# Substitutions in a minibinder against gamma-soluble NSF attachment protein

The target is gamma-soluble NSF attachment protein from rosids: MFSVTQRYLDAAPLQLKFGLAASKCNATNSQCKAYLSAIIIYLYTNDYKQAEMCYNDCSQIDAFCKSDQNRCASNLLAAYSDGDIEEIKRIAQSSSISNLDHSMIRLARKLPTGDVSALKGNTARQEDQPLDENDLT

The starting design is an 82-residue minibinder: SLKELVSLFLESFKLALELARDEEDPEDAYHEIHRNLQKRFRDIGKEIKKNSGDKDETKEIAYVIKEALIKSKEILRSSLEQ

Predicted complex (target, then binder):
Amino acid sequence: MFSVTQRYLDAAPLQLKFGLAASKCNATNSQCKAYLSAIIIYLYTNDYKQAEMCYNDCSQIDAFCKSDQNRCASNLLAAYSDGDIEEIKRIAQSSSISNLDHSMIRLARKLPTGDVSALKGNTARQEDQPLDENDLT
Amino acid sequence: SLKELVSLFLESFKLALELARDEEDPEDAYHEIHRNLQKRFRDIGKEIKKNSGDKDETKEIAYVIKEALIKSKEILRSSLEQ
């Protein structure tokens, strides 16, 4: 259902604005949690590219770059890029995500893995072998 | 500022309620979203107070959070009445 994706596209920017406001209040841990939350929301909407761009933009912030939330986001994006469904599920239950809001914990448990192989089917070890697809057909 | 942060919390809350309107049980979702918001207010308040160290600033933070929680109940009530 495409309407769900549009509604969450509004929620992710609010998390980014919240993170900036939190940093102005010296609440850097809350800032970093907000950035991880925004990345998870973009992944939930099946928009890996937006999630990756969001991660790269947020990583320009020193507090986030050094955070546990950054490492969690990096590992989660890599798992999606590799099509590693079991790693996605493992990270979704990690301590970094378990320390988020309960709504975000529940959202992370619903992260889409059904299209991961189709979306990133050639991103694993075989991504640079598009020309070999006919050798065994 | 804290007041800007509270405004963003309430805006996010309104959006979350709007998203929950299409749930099978919107009223249950509304209450859960409100409970999560209350926890978010408490958690951010603790972090800001931890970094403050000033007793008078701590009281101001608590007052602002209390006002925000009252406003969130008004928003919830309005959403439940729709």

Every structure and every change in binding described here is a computed prediction, not a measurement.

Variant 1. We begin with Ile44Leu, in the binder's second helix, where isoleucine only grazes the target's Phe18, Ala22, Ala27 and Ser30. Predicted binding is essentially unchanged, so the starting design remains the incumbent, our best so far. Leucine brushes the same residues except Ala22, and so loose a contact probably cannot tell the two isomers apart.

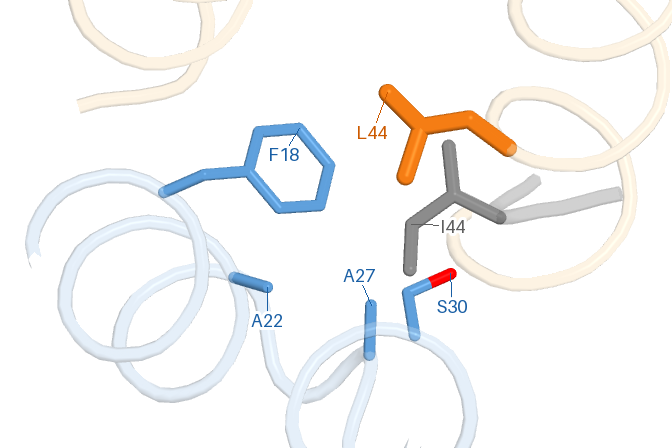
Ile44Leu, with the old side chain in gray, the new one in orange, and target residues Phe18, Ala22, Ala27 and Ser30 in blue. In every panel, a dashed line is a polar contact in that particular model; the description keeps to bonds found in a majority of the models.

Variant 2. One turn along, Ile48Trp replaces a side chain that rests against the target's Cys25. This is a far poorer predicted binder, and we drop it. It has no reliable modelled placement on the target, so we can only infer that the indole ring is too bulky here.

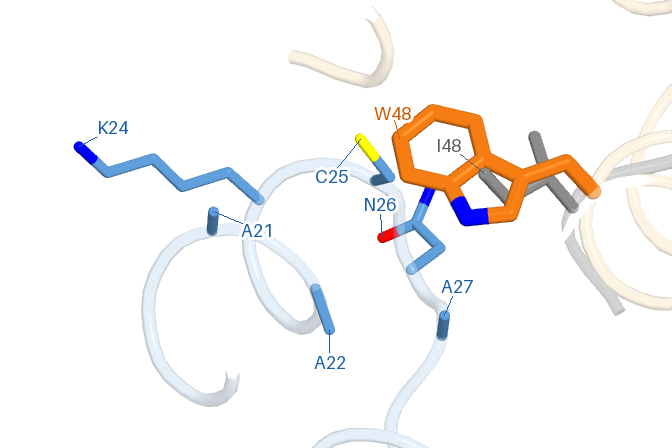
Ile48Trp laid onto the earlier design's pose, near target residues Ala22, Cys25 and Asn26.

Variant 3. Asp22Ile + Lys39Gly alters both helices. Asp22, in the first, skims the target's Arg7, while Lys39 makes no lasting contact. The prediction hardly moves, and the incumbent stays. Ile22 lies against the target's Val4 and Gly39 adds no contact, so the new hydrophobic pairing either matters little or is offset by glycine, which tends to weaken helices.

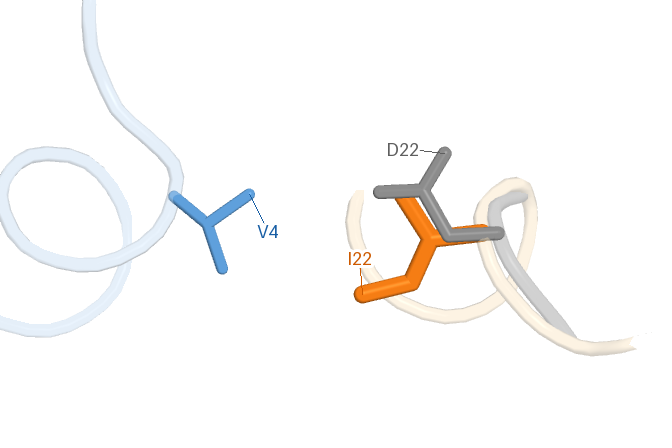
Asp22Ile beside target Val4, with the old binder laid onto the new pose.

Variant 4. Now take Leu8Gly + Glu11Leu + Leu19Phe, along the first helix, where the original residues lean on the target's Lys17, Leu14 and Arg7, respectively. The result is a much poorer predicted binder and is discarded. No dependable pose emerges. Glycine removes a packing side chain and phenylalanine adds bulk, but we cannot assign blame among the three substitutions.

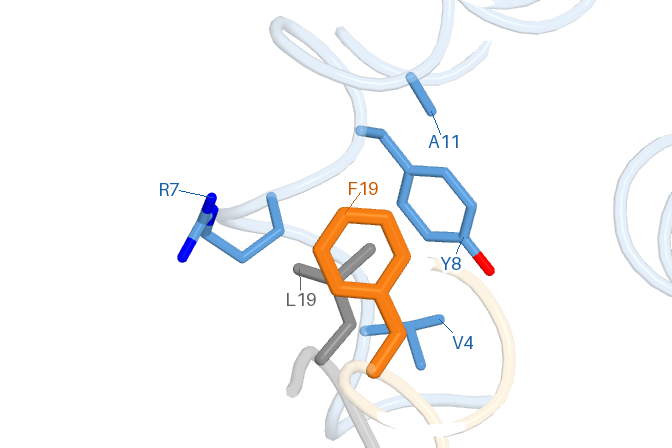
Leu19Phe with target residues Val4, Arg7, Tyr8 and Ala11.

Variant 5. Ile44Val shortens the side chain that sits loosely by the target's Phe18, Ala22, Ala27 and Ser30. It is about level with the incumbent in predicted binding, so isoleucine stays. Valine settles against Phe18 and Ser30, while the binder's Glu32 loses its salt bridge to target Arg106. Position 44 seems to accept any of these aliphatic residues.

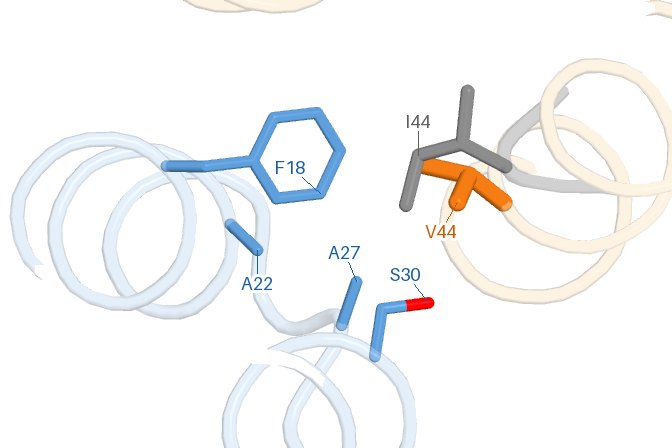
Ile44Val among target residues Phe18, Ala22, Ala27 and Ser30.

Variant 6. In Glu32Met + Ile48Phe, we replace the second helix's salt-bridge partner for target Arg106 and its contact with target Cys25. We get a poorer predicted binder and keep neither substitution. The pose is too uncertain to give contacts. Methionine cannot form the salt bridge, and a ring at 48 recalls the tryptophan, so either could contribute.

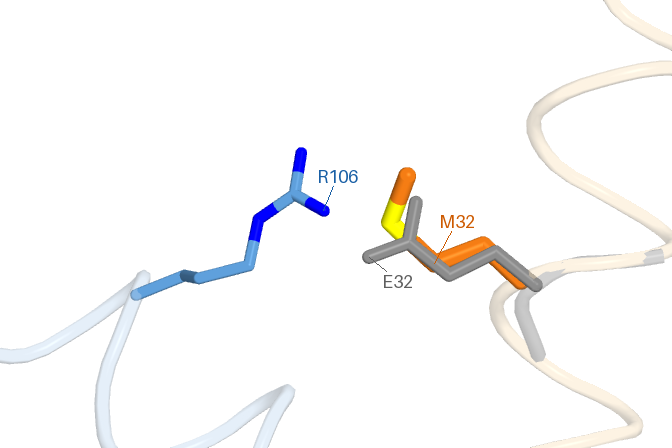
Glu32Met laid onto the earlier design's pose, beside target Arg106.

Variant 7. Ser12Gln lengthens a first-helix residue that only just reaches the target's Leu14. This is a better predicted binder and becomes the incumbent. Glutamine lies against both Leu14 and Phe18 of the target, suggesting that its methylene groups cover hydrophobic surface that serine leaves open.

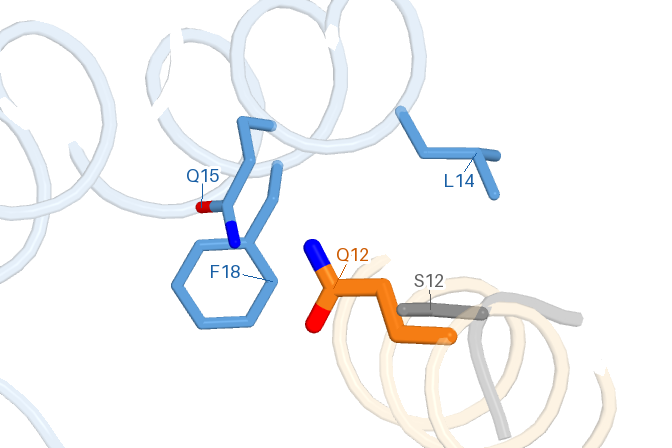
Ser12Gln with target residues Leu14, Gln15 and Phe18.

Variant 8. Consider Ser1Ala + Leu19Gln + Asn51Gln. The terminal Ser1 grazes target Cys25, Leu19 now lies against Arg7 and Tyr8, and Asn51, in the second helix, touches Asn26 and hydrogen-bonds to its backbone. The combination is a poorer predicted binder and is set aside. Ala1 brushes the target's Lys24 and Cys25, Gln19 keeps only Tyr8, and Gln51 stays against Asn26 without the hydrogen bond. Either lost interaction could account for the decline.

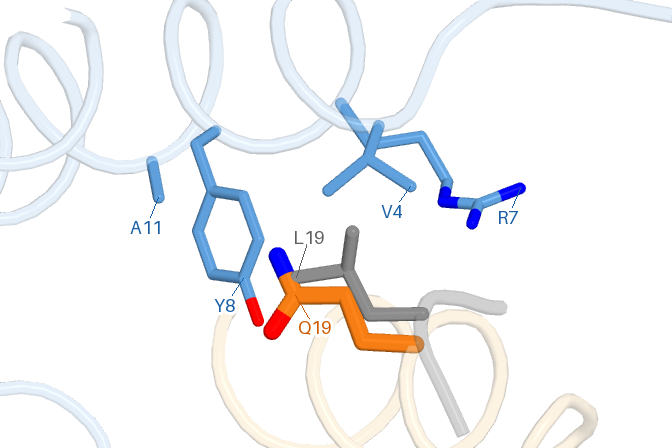
Leu19Gln with target residues Val4, Arg7, Tyr8 and Ala11.

Variant 9. Phe9Ala removes a first-helix ring that sits against the target's Phe18. Out comes a far better predicted binder, our new incumbent. Alanine makes only slight contact with Phe18, but the binder's Arg40 now reaches that ring from the second helix. The likely reading is that Phe9 was in the way, and the smaller residue lets the helices fit around Phe18.

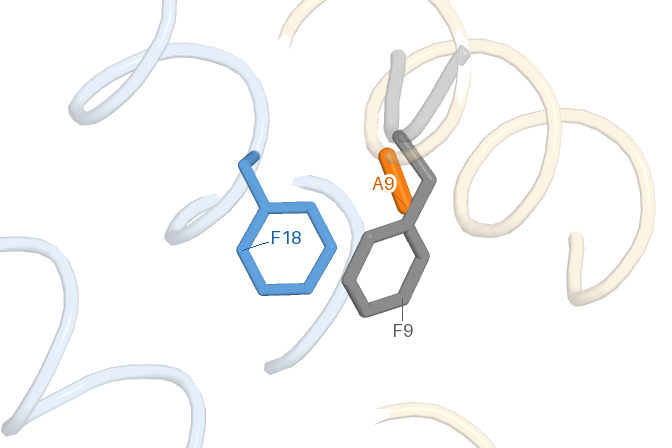
Phe9Ala beside target Phe18.

Variant 10. For Glu32His + Ile48Met, note that Glu32 now touches and hydrogen-bonds to target His102, while Ile48 still meets Cys25. The variant is a markedly poorer predicted binder and goes no further. His32 touches His102 without the hydrogen bond, and Met48 keeps Cys25. However, the binder's Glu47 loses its contact with target Asn29 and its hydrogen bonds to Ser30. The longer methionine may displace its neighbour, though the pair does not isolate that effect.

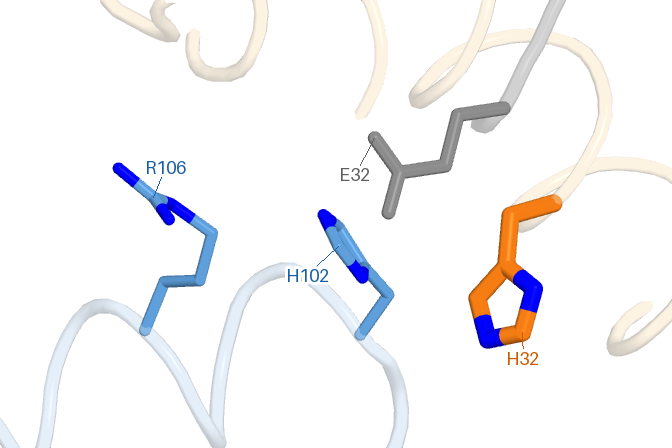
Glu32His with target residues His102 and Arg106.

Variant 11. Leu19Ile + Ala29Glu changes the residue against the target's Arg7 and Tyr8, along with a second-helix alanine that has no stable contact. Together they give a better predicted binder, and both are carried forward. Ile19 keeps the same partners. Glu29 hydrogen-bonds to target His102, as Glu32 ceases to, and lies against Arg106 in a salt bridge. That charge pairing is a plausible source of the gain, although isoleucine may share in it.

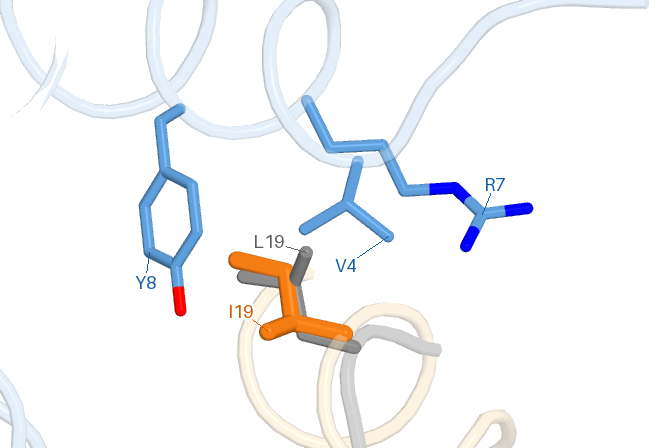
Leu19Ile with target residues Val4, Arg7 and Tyr8.

Variant 12. Next is Gln12Glu + Leu15Val + Glu32Gln. In the incumbent, Gln12 covers the target's Leu14 and Phe18 and hydrogen-bonds to its Gln15. Leu15, in the first helix, spans Arg7, Asp10 and Ala11, and Glu32 touches His102. This is a far poorer predicted binder, so the incumbent stands. Glu12 keeps Leu14 and the hydrogen bond but loses Phe18, Val15 reaches only Arg7, and Gln32 has no consistent partner. Thinner packing at all three sites probably adds up.

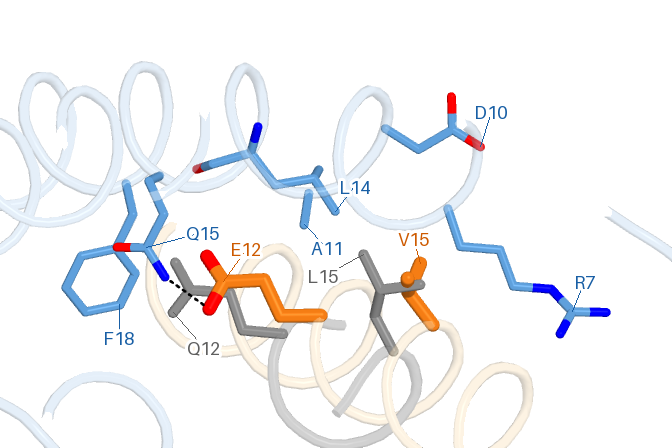
Gln12Glu and Leu15Val with target residues Arg7, Asp10, Ala11, Leu14, Gln15 and Phe18.

Variant 13. Glu18Asp shortens a first-helix residue linked to target Arg7 by a backbone hydrogen bond. Predicted binding is much the same, and we keep glutamate. Aspartate retains that bond and adds a salt bridge to Arg7, which may be worth little if water competes for both charges.

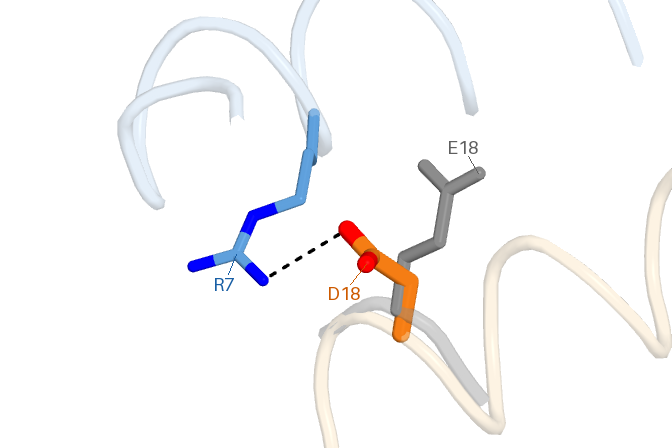
Glu18Asp beside target Arg7.

Variant 14. Asn36Leu puts a hydrocarbon in place of a second-helix amide lying against target His102. This one substitution makes a much poorer predicted binder, and it is not retained. Leucine still touches His102, but the binder's Glu29 loses its hydrogen bond to that histidine and Glu32 loses contact with it. Asparagine apparently supports a polar arrangement that leucine disturbs.

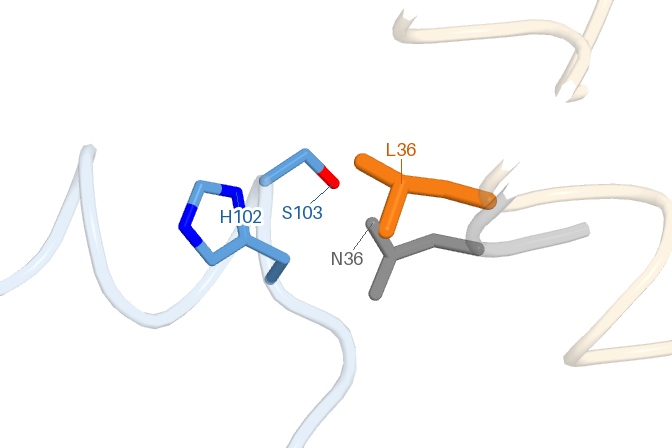
Asn36Leu with target residues His102 and Ser103.

Variant 15. With Ser1Thr + Gln12Met we revisit the serine that skims target Cys25, and the glutamine that meets the target's Leu14, Phe18 and Gln15. The pair is a far poorer predicted binder and is left behind. Thr1 only brushes Lys24 and Cys25. Met12 keeps the hydrophobic contacts but loses the hydrogen bond to Gln15, and the binder's loop residue Glu23 loses a salt bridge to target Arg106. Taken with Glu12, this hints that position 12 needs both Phe18 packing and the hydrogen bond, though neither substitution is tested alone.

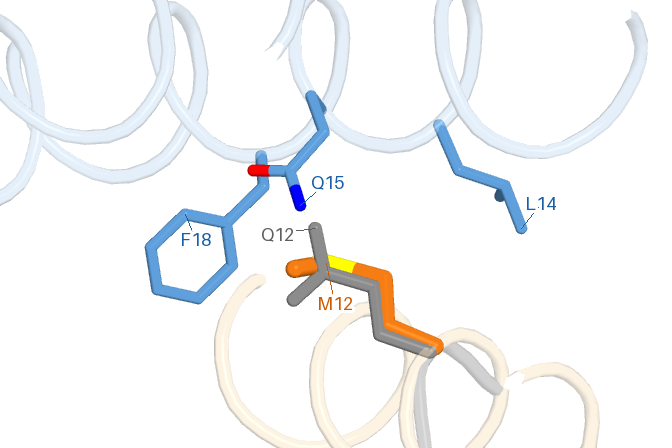
Gln12Met with target residues Leu14, Gln15 and Phe18.

Variant 16. Glu32Ala + Arg40Lys + Ile48Val trims three second-helix residues. Glu32 touches target His102, Arg40 lies against Phe18 and Asp101 and forms a salt bridge with the latter, and Ile48 rests on Cys25. We obtain a better predicted binder, which takes over as incumbent. Ala32 and Lys40 preserve their predecessors' interactions, while Val48 draws back to a light touch on Cys25. Smaller side chains may ease the fit, but the contacts do not explain the gain or single out its source.

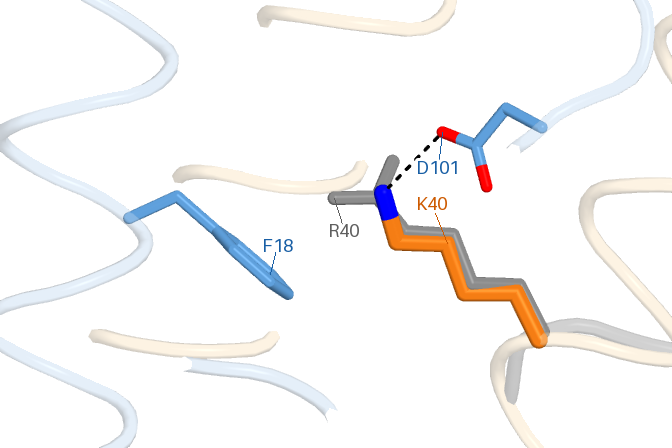
Arg40Lys with target residues Phe18 and Asp101.

Variant 16 is the best design overall, a far better predicted binder than the start, with a confidently modelled interface. It carries Phe9Ala + Ser12Gln + Leu19Ile + Ala29Glu + Glu32Ala + Arg40Lys + Ile48Val.

Its sequence is: SLKELVSLALEQFKLALEIARDEEDPEDEYHAIHRNLQKKFRDIGKEVKKNSGDKDETKEIAYVIKEALIKSKEILRSSLEQ

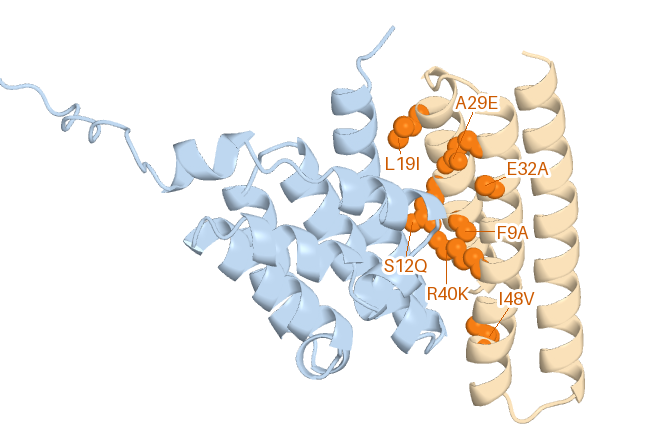
The final complex, with the target in pale blue, the binder in pale orange, and side chains that differ from the start as orange spheres.

So what does this target want? The predictions favor a binder that surrounds target Phe18 without crowding it, using Leu5, Leu8, a small residue at 9, glutamine at 12, Lys40 and an aliphatic residue at 44. Further along the first helix, they favor leucine at 15 over the target's Arg7, Asp10 and Ala11, and a branched hydrophobic residue at 19 against Arg7 and Tyr8.

Elsewhere they favor polar partners. The binder's Glu23 and Glu29 pair with target Arg106, Glu29 and Asn36 hydrogen-bond to His102, and a positive charge at 40 meets Asp101. Position 32 can be as small as alanine once Glu29 is present. The binder's Glu47 and Asn51 hold the target's Asn26 to Ser30 stretch, largely through its backbone.

The clearest things to avoid, by these predictions, are phenylalanine at binder position 9, leucine at 36 and tryptophan at 48. With less certainty, because they come only in combinations, the same goes for phenylalanine or methionine at 48, replacing Gln12, and shortening Leu8 or Leu15.